Target, a site-specific integrase from Alphaproteobacteria (possibly one domain of it): MTEEKTTPLRERMIEDMRIRGIGDKAQKGHIRAIKDFAAFLGRSPDTATPEELRAYQLHMTNAGVTPSSFNARIIALRFFFGS

Starting antibody Fv, numbered sequentially along each chain: VH: QVQLVQSGAEVKKPGSSVKVSCKASGYSVLEYHTHWVRQAPGQGLEWIGWIFAELDDEEYNEKFKGKATITADESTNTAYMELSSLRSEDTAVYYCARPEGLIGLAYWGQGTLVTVSS VL: DIQMTQSPSTLSASVGDRVTITCRSSQSITYSNGESMLEWYQQKPGKAPKLLIYKGSNLASGVPARFSGSGSGTEFTLTISSLQPDDFATYYCFQTYNRKRTFGQGTKVEVK

A model of the two together, with the target as the first chain:
Amino acid sequence: MTEEKTTPLRERMIEDMRIRGIGDKAQKGHIRAIKDFAAFLGRSPDTATPEELRAYQLHMTNAGVTPSSFNARIIALRFFFGS
Amino acid sequence: QVQLVQSGAEVKKPGSSVKVSCKASGYSVLEYHTHWVRQAPGQGLEWIGWIFAELDDEEYNEKFKGKATITADESTNTAYMELSSLRSEDTAVYYCARPEGLIGLAYWGQGTLVTVSS
Amino acid sequence: DIQMTQSPSTLSASVGDRVTITCRSSQSITYSNGESMLEWYQQKPGKAPKLLIYKGSNLASGVPARFSGSGSGTEFTLTISSLQPDDFATYYCFQTYNRKRTFGQGTKVEVK
């Protein structure tokens, strides 16, 4: 079994967004949302569990994130860690 | 096993700079945030900042912006903290630390004493 | 930024005493599910800090059961139910609620 050389998560996220035609403004928003989630976790979000994702959603609500900001961040999380 | 090993003690003159290393073992320095914390003699702990190299993200205590620069090098699996324009009040023990997810800063380096004297 | 204030700064106690240390945050750091983004650390002279409590009340691995954490919102307590010789140390609270972390100024527990 060969182990693929890992690119930085940031670079892979940019590639995925570029492949799907996401514009520059939305890309910056998605990256910021994932940075904030990783800061919450203290580690790479690649291996985040469903329980950790739920905890972060609760964190955003308790931190007073506006409904529109909350929705934008959920979209980003689903883009990278959803189906 | 997870281990953080820091570079040795430094004696520096005022106005110079110092770069402290924190070599990670048992995990990739990209996968976890690396925190830096200082403790001046007889004083409490001060959080300096963190780096998360996987996403090119970092955060600093406002007190240390412009003073400390935190970096990481994947090829050597090492985090660094550089202090510029050293003054005597920068004399302290400097620690690196890594969180264990939401459990907290479970892993600490042994500390690096930086002494700034003329 | 979230300020963390501990009290007392120094506490004199004897082996067997119940010791209580308080930490206050400048804003709530507790989620609606009851979890607090607060940690307690123990530090002995010349050594790195050691994690005792995470999420306000959970004991870290290997920490004796005489340690407990409690509180919510803006006020948190570390309790040592029966102080042992190994417990003379300095204790710090630490908030992880936002990107910028903050230590309390510390509480030194010393022999009476």
């Amino acid at each position: 079994m060969t182990e693929e050389k890992t690119t930085p998560l940031r670079e892979r996220m940019i590639e995925d967004m570029r492949i799907r035609g996401i514009g520059d403004k939305a890309q910056k928003g998605h990256i910021r949302a994932i940075k904030d989630f990783a800061a919450f976790l203290g580690r790479s979000p690649d291996t985040a569990t469903p329980e950790e994702l739920r905890a972060y959603q609760l964190h955003m609500t308790n931190a007073g994130v506006t409904p529109s900001s909350f929705n934008a961040r959920i979209i980003a999380l689903r883009f990278f860690f959803g189906s | 096993q997870v281990q953080l090993v820091q570079s040795g003690a430094e004696v520096k003159k005022p106005g110079s700079s110092v770069k402290v290393s924190c070599k990670a073992s048992g995990y990739s320095v990209l996968e976890y945030h690396t925190h830096w914390v200082r403790q001046a003699p007889g004083q409490g702990l001060e959080w300096i900042g963190w780096i998360f190299a996987e996403l090119d993200d970092e955060e600093y205590n406002e007190k240390f912006k412009g003073k400390a620069t935190i970096t990481a090098d994947e090829s050597t699996n090492t985090a660094y903290m550089e202090l510029s324009s050293l003054r005597s009040e920068d004399t302290a023990v400097y620690y690196c630390a890594r969180p264990e997810g939401l459990i907290g800063l479970a892993y600490w380096g042994q500390g690096t004493l930086v002494t700034v004297s003329s | 930024d979230i300020q963390m204030t501990q009290s007392p700064s120094t506490l004199s106690a004897s082996v067997g005493d119940r010791v209580t240390i308080t930490c206050r945050s400048s804003q709530s750091i507790t989620y609606s599910n009851g979890e607090s983004m607060l940690e307690w650390y123990q530090q002995k002279p010349g050594k790195a800090p050691k994690l005792l409590i995470y999420k306000g009340s959970n004991l870290a691995s290997g920490v004796p059961a005489r340690f407990s954490g409690s509180g919510s919102g803006t006020e948190f307590t570390l309790t040592i139910s029966s102080l042992q010789p190994d417990d003379f140390a300095t204790y710090y609270c630490f908030q992880t609620y936002n990107r910028k972390r903050t230590f309390g100024q510390g509480t030194k527990v010393e022999v009476k």

All structures and binding effects described here were computed, and none was measured.

## Round 1

VH H33L/P99S/L102M gave a poorer predicted binder than the starting design. In CDR-H1, H33 had lain against target A38, A39 and G42 and hydrogen-bonded to the backbone of G42 and R43. In CDR-H3, P99 had rested on target G42 and L102 on F40. The variant could not be placed reliably, so its contacts were unknown.

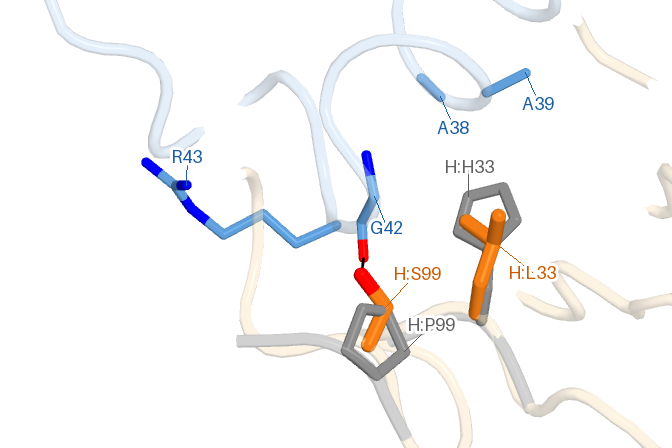
VH H33L/P99S near target A38, A39, G42 and R43, with old side chains gray, new ones orange and target residues blue. These views use one predicted model apiece and draw its polar contacts as dashes; a bond that most other predictions lack is treated as absent in the text.

## Round 2

VL Y31D/M37Y/Y97F was predicted to stabilize the complex greatly and became the parent sequence. VL M37 had made no steady contact, whereas tyrosine reached target F40 and H59. VL F97 gave up the tyrosine's hydrogen bond to the target N62 backbone, but lay against H59, N62 and A63 and bonded to H59 through its own backbone. The smaller VL D31 kept only a packing contact with H59, while VL S32 gained hydrogen bonds to target T61 and the L58 backbone. Aromatic packing around H59 probably helped, though no substitution was tested alone.

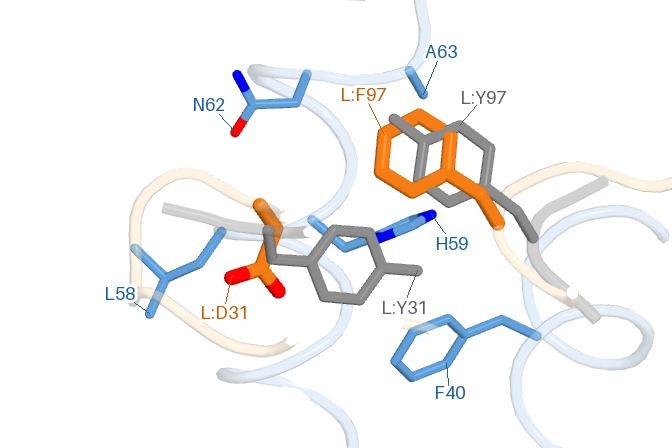
VL Y31D/Y97F with target F40, L58, H59, N62 and A63.

## Round 3

VH L55A with VL S32Q/R101A made a far poorer predicted binder, with no dependable model of the complex. VH L55 had covered target L9, I34 and K35, a largely nonpolar patch that alanine may be too short to fill. VL S32 had hydrogen-bonded to target L58, T61 and N62, and VL R101 to the A39 backbone.

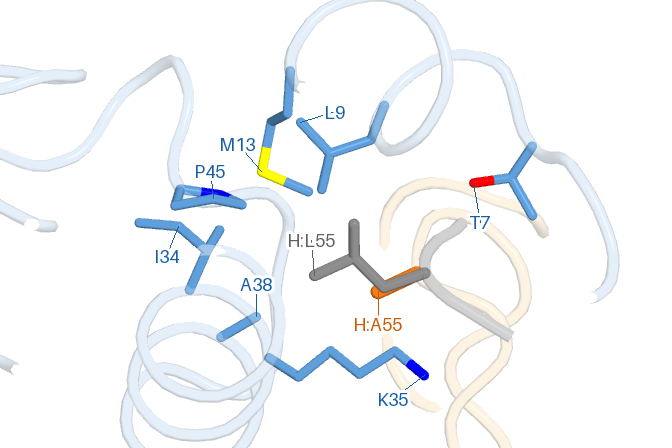
VH L55A with target L9, I34, K35 and nearby residues.

## Round 4

VL D31S/S32G/N33F, all in CDR-L1, was predicted to destabilize the complex. VL S31 and G32 only grazed target N62, losing the contact with H59 and the serine's hydrogen bonds. VL F33 met target L58, as asparagine already had, so the larger ring apparently offered too little in return.

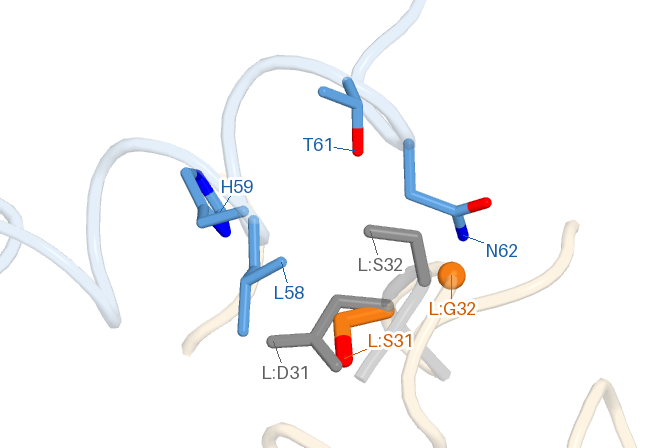
VL D31S/S32G with target L58, H59, T61 and N62.

## Round 5

VH E31H/Y32H/H33L produced a better predicted binder and was carried forward. VH H31 kept the backbone pairing with target S44, and H32 still lay against R43. VH L33 retained target A39 and the backbone pairing with G42, but lost A38 and the histidine's other hydrogen bonds. Elsewhere, VH L102 gained target L41, while VL S32 lost its bonds to L58 and T61. These contacts did not clearly explain the gain. They did show that VH position 33 could accept leucine, suggesting that round 1 had suffered from its other substitutions or their combination.

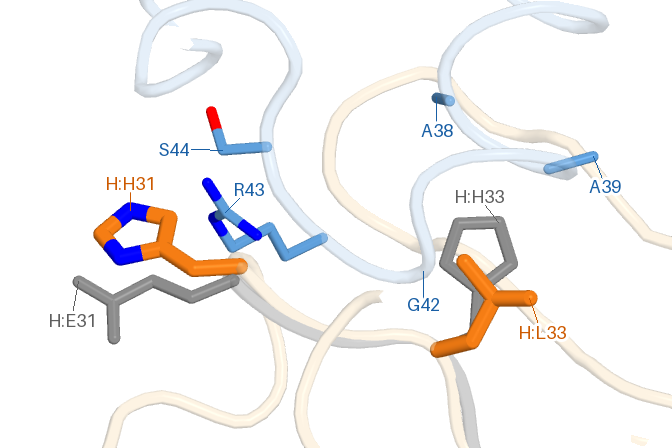
VH E31H/H33L with target A38, A39, G42, R43 and S44.

## Round 6

Strong destabilization was predicted for VH L33Q/P99G with VL Y37F/F97Y, and the binding mode was unresolved. VH L33 and P99 had both sat against target G42, which a polar glutamine and a flexible glycine might cover less well. The VL substitutions removed one ring hydroxyl and added another beside target H59.

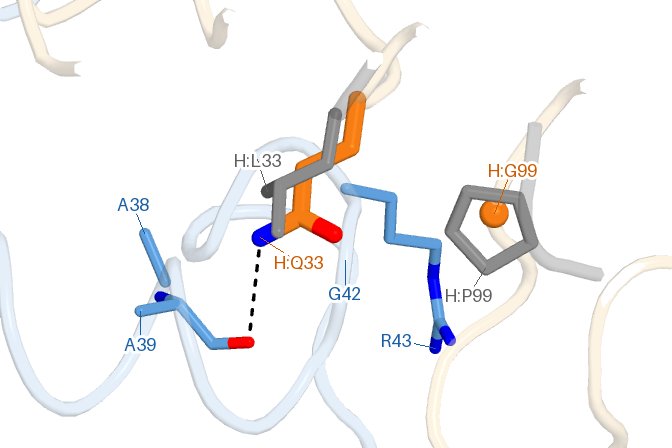
VH L33Q/P99G with target A38, A39, G42 and R43.

## Round 7

VH S28T/H31S with VL I29L/K100R was predicted to stabilize the complex and became the new parent sequence. VH S31 paired with the target S44 backbone just as histidine and glutamate had, a bond that needs no particular side chain. The other positions made no steady target contact before or after. The contacts left the improvement unexplained, though an effect on loop shape was possible.

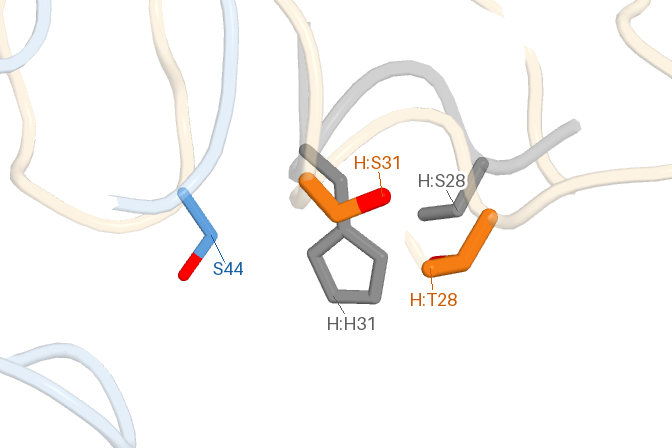
VH S28T/H31S with target S44.

## Round 8

VH L33Y with VL Y37F/F97Q was a much poorer predicted binder and could not be positioned with confidence. Tyrosine may have been too bulky where VH L33 approached target A39 and G42. In VL, the substitutions removed the ring that had lain on target H59 and A63, along with the hydroxyl of the tyrosine beside F40.

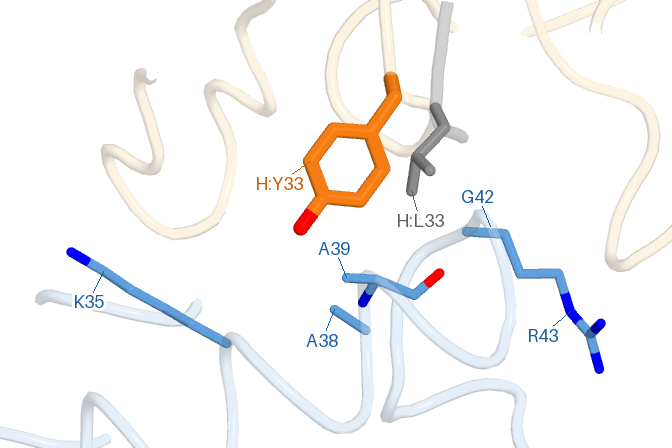
VH L33Y with target K35, A38, A39, G42 and R43.

## Round 9

VH D57W/P99Y with VL F97N was predicted to destabilize the complex severely, leaving no trustworthy structure. Large rings replaced VH D57, beside the positively charged target K35, and VH P99, against G42. VL F97 also lost its ring next to target H59. Crowding or lost packing could each have contributed.

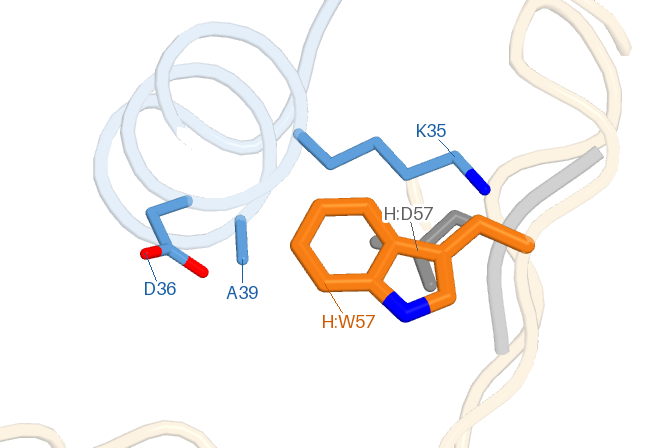
VH D57W with target K35, D36 and A39.

## Round 10

Predicted binding was far poorer with VH S31V/F52Y/G101D. In CDR-H2, F52 had touched target A38, R43, S44 and P45, but tyrosine kept only A38 and S44. VH V31 preserved the backbone pairing with S44 and added packing there. VH D101 formed a salt bridge with target R43, yet also sat near target E52, where repulsion may have offset it. Despite small gains elsewhere, VH lost contacts with target K5, T7 and A39.

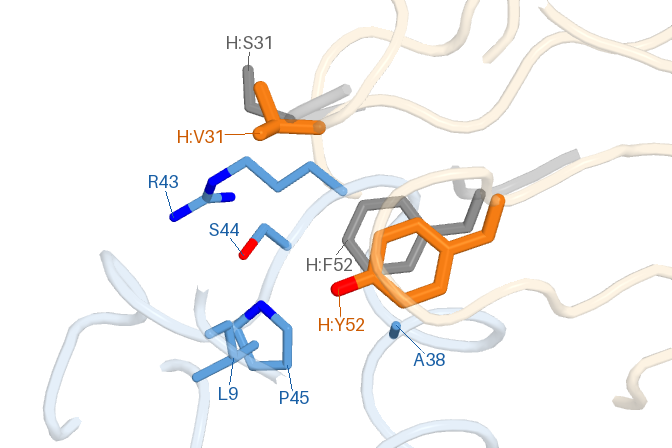
VH S31V/F52Y with target L9, A38, R43, S44 and P45.

## Round 11

VH F52I with VL F97Y/R101Q also gave a far poorer predicted binder. VH I52 reached only target R43, so neither it nor tyrosine matched the coverage of phenylalanine. VL Y97 held target H59 but lost A63, and VL Q101 did not reproduce the arginine's hydrogen bond to the A39 backbone. Contacts with target I34 and L41 also disappeared, as did a hydrogen bond from VL D31 to H59.

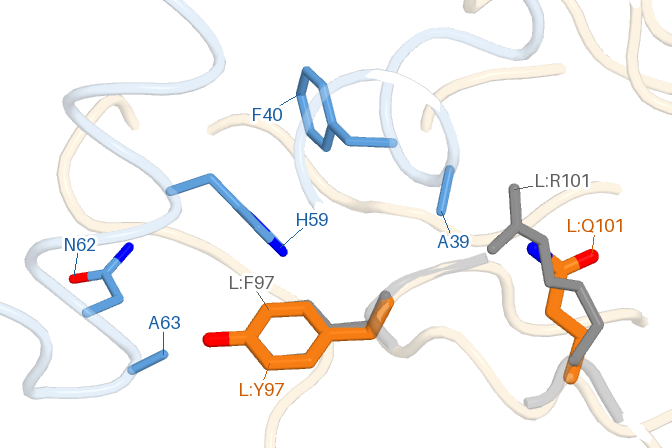
VL F97Y/R101Q with target A39, F40, H59, N62 and A63.

## Round 12

VH L33V/W50F/L55N with VL R99N was predicted to destabilize the complex heavily, and its placement was uncertain. VH L33 and W50, both against target A39, became smaller. VH L55, spanning target L9, R10, I34 and K35, became polar. VL R99 lost the charge behind its salt bridge with target D36. Any of these could have mattered.

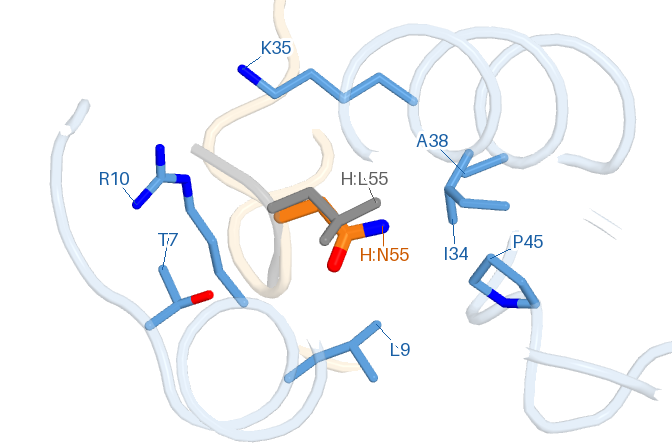
VH L55N, laid onto the parent's pose, with target L9, R10, I34, K35 and nearby residues.

## Round 13

A far poorer predicted binder resulted from VH D57Y/L102Q with VL Y37N. VH Y57 kept target K35, added A39 and hydrogen-bonded to D36. However, VH Q102 held target F40 without L41, and VL N37 left F40 and only brushed H59. VL S32 and R101 also lost hydrogen bonds. Thinner nonpolar coverage around target F40 plausibly outweighed the additions.

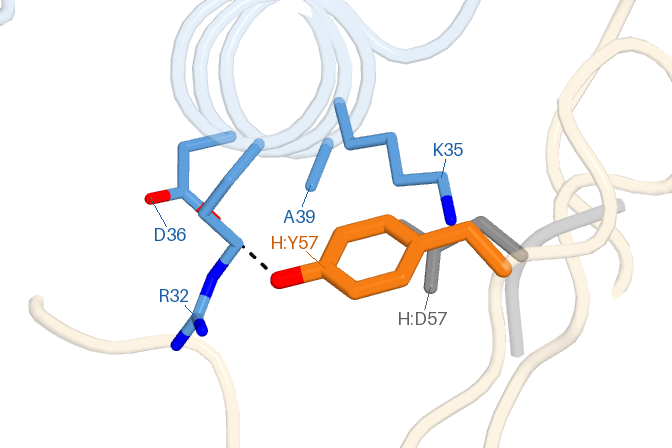
VH D57Y with target R32, K35, D36 and A39.

## Round 14

VH P99S with VL D31L/R99Y was predicted to destabilize the complex substantially. VH S99 scarcely reached target G42. VL L31 added target L58 but could not keep the aspartate's hydrogen bond to H59, and VL Y99 traded the D36 salt bridge for packing against D36 and A39. VL S32 lost its bonds to target N62, and VL Y37 its contact with H59. New packing seemed a poor substitute for these interactions.

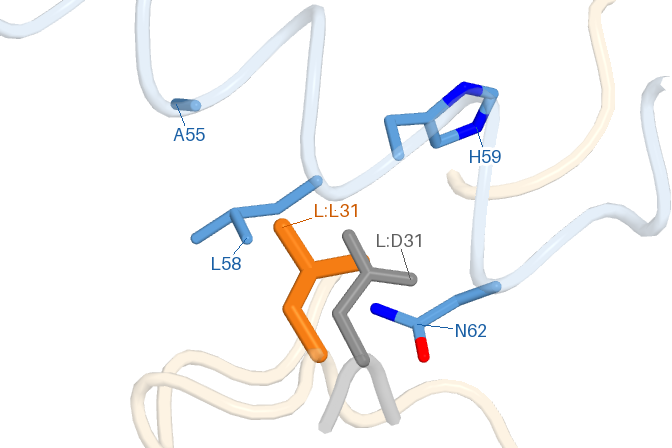
VL D31L with target A55, L58, H59 and N62.

## Round 15

VH S31N/D57E with VL D31H made a much poorer predicted binder, without a credible bound arrangement. VH position 31 had bonded to target S44 through its backbone, and VH D57E kept the charge beside K35. VL D31H replaced the carboxylate bonded to target H59, making it a plausible but unproven cause.

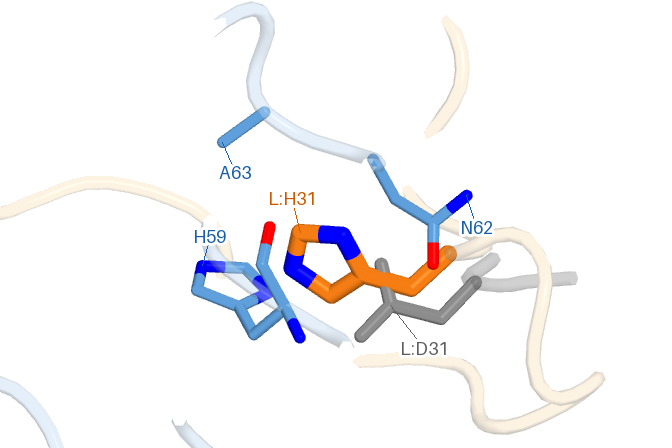
VL D31H, laid onto the parent's pose, with target H59, N62 and A63.

## Round 16

For VH D56E with VL Y37L/R101Y, the prediction was marked destabilization. VH E56 left target K5 and formed a salt bridge with R10. VL L37 kept target H59 but lost F40, and VL Y101 only skimmed A39, without the arginine's hydrogen bond. CDR-L1 gained backbone bonds to target N62, but VL D31 lost H59 and VL S32 lost a bond to N62. The VL losses probably outweighed the new salt bridge.

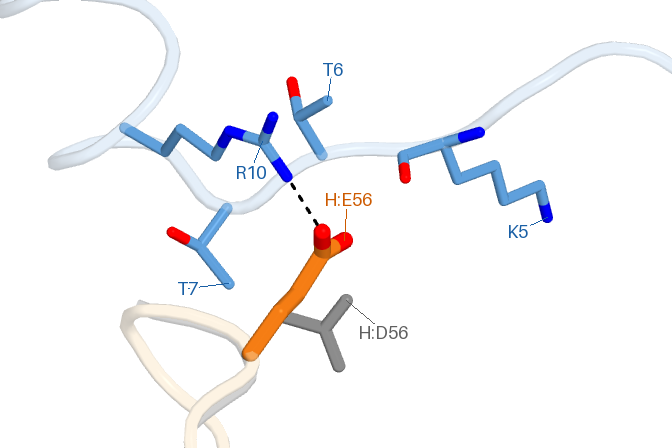
VH D56E with target K5, T6, T7 and R10.

## What the predictions favor

The best design came from round 7 and carried VH S28T/E31S/Y32H/H33L and VL I29L/Y31D/M37Y/Y97F/K100R. It was a far better predicted binder than the starting design, with a moderately confident interface.

Final sequence: VH: QVQLVQSGAEVKKPGSSVKVSCKASGYTVLSHLTHWVRQAPGQGLEWIGWIFAELDDEEYNEKFKGKATITADESTNTAYMELSSLRSEDTAVYYCARPEGLIGLAYWGQGTLVTVSS VL: DIQMTQSPSTLSASVGDRVTITCRSSQSLTDSNGESYLEWYQQKPGKAPKLLIYKGSNLASGVPARFSGSGSGTEFTLTISSLQPDDFATYYCFQTFNRRRTFGQGTKVEVK

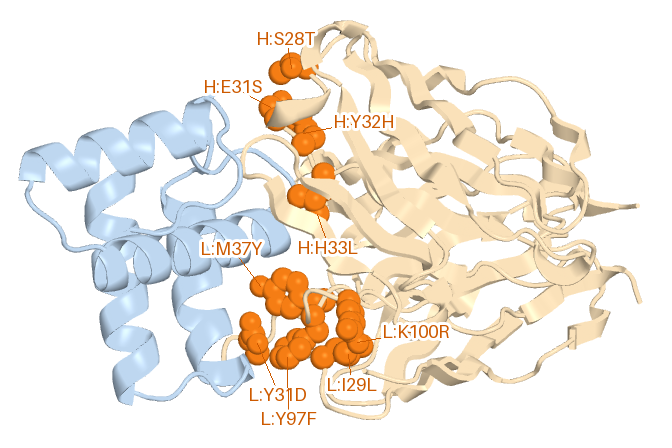
The final complex, with the target pale blue, the binder pale orange and side chains that differ from the start as orange spheres.

Substitutions were always made in groups, so preferences at single positions are inferences. The predictions favor aromatic VL Y37 and F97 around target H59, with the tyrosine and a nonpolar VH L102 covering F40. They favor VH L33 and P99 against target G42, backbone pairing from CDR-H1 to G42 and S44, VH F52 across A38 to P45, and VH L55 over L9 and I34.

The favored polar partners are VL D31 and S32 for target H59 and N62, VL R99 for D36, and VL R101 for the A39 backbone. The predictions argue against crowding target G42, shrinking the nonpolar side chains or making them polar, and giving up established contacts for a new salt bridge or extra packing elsewhere.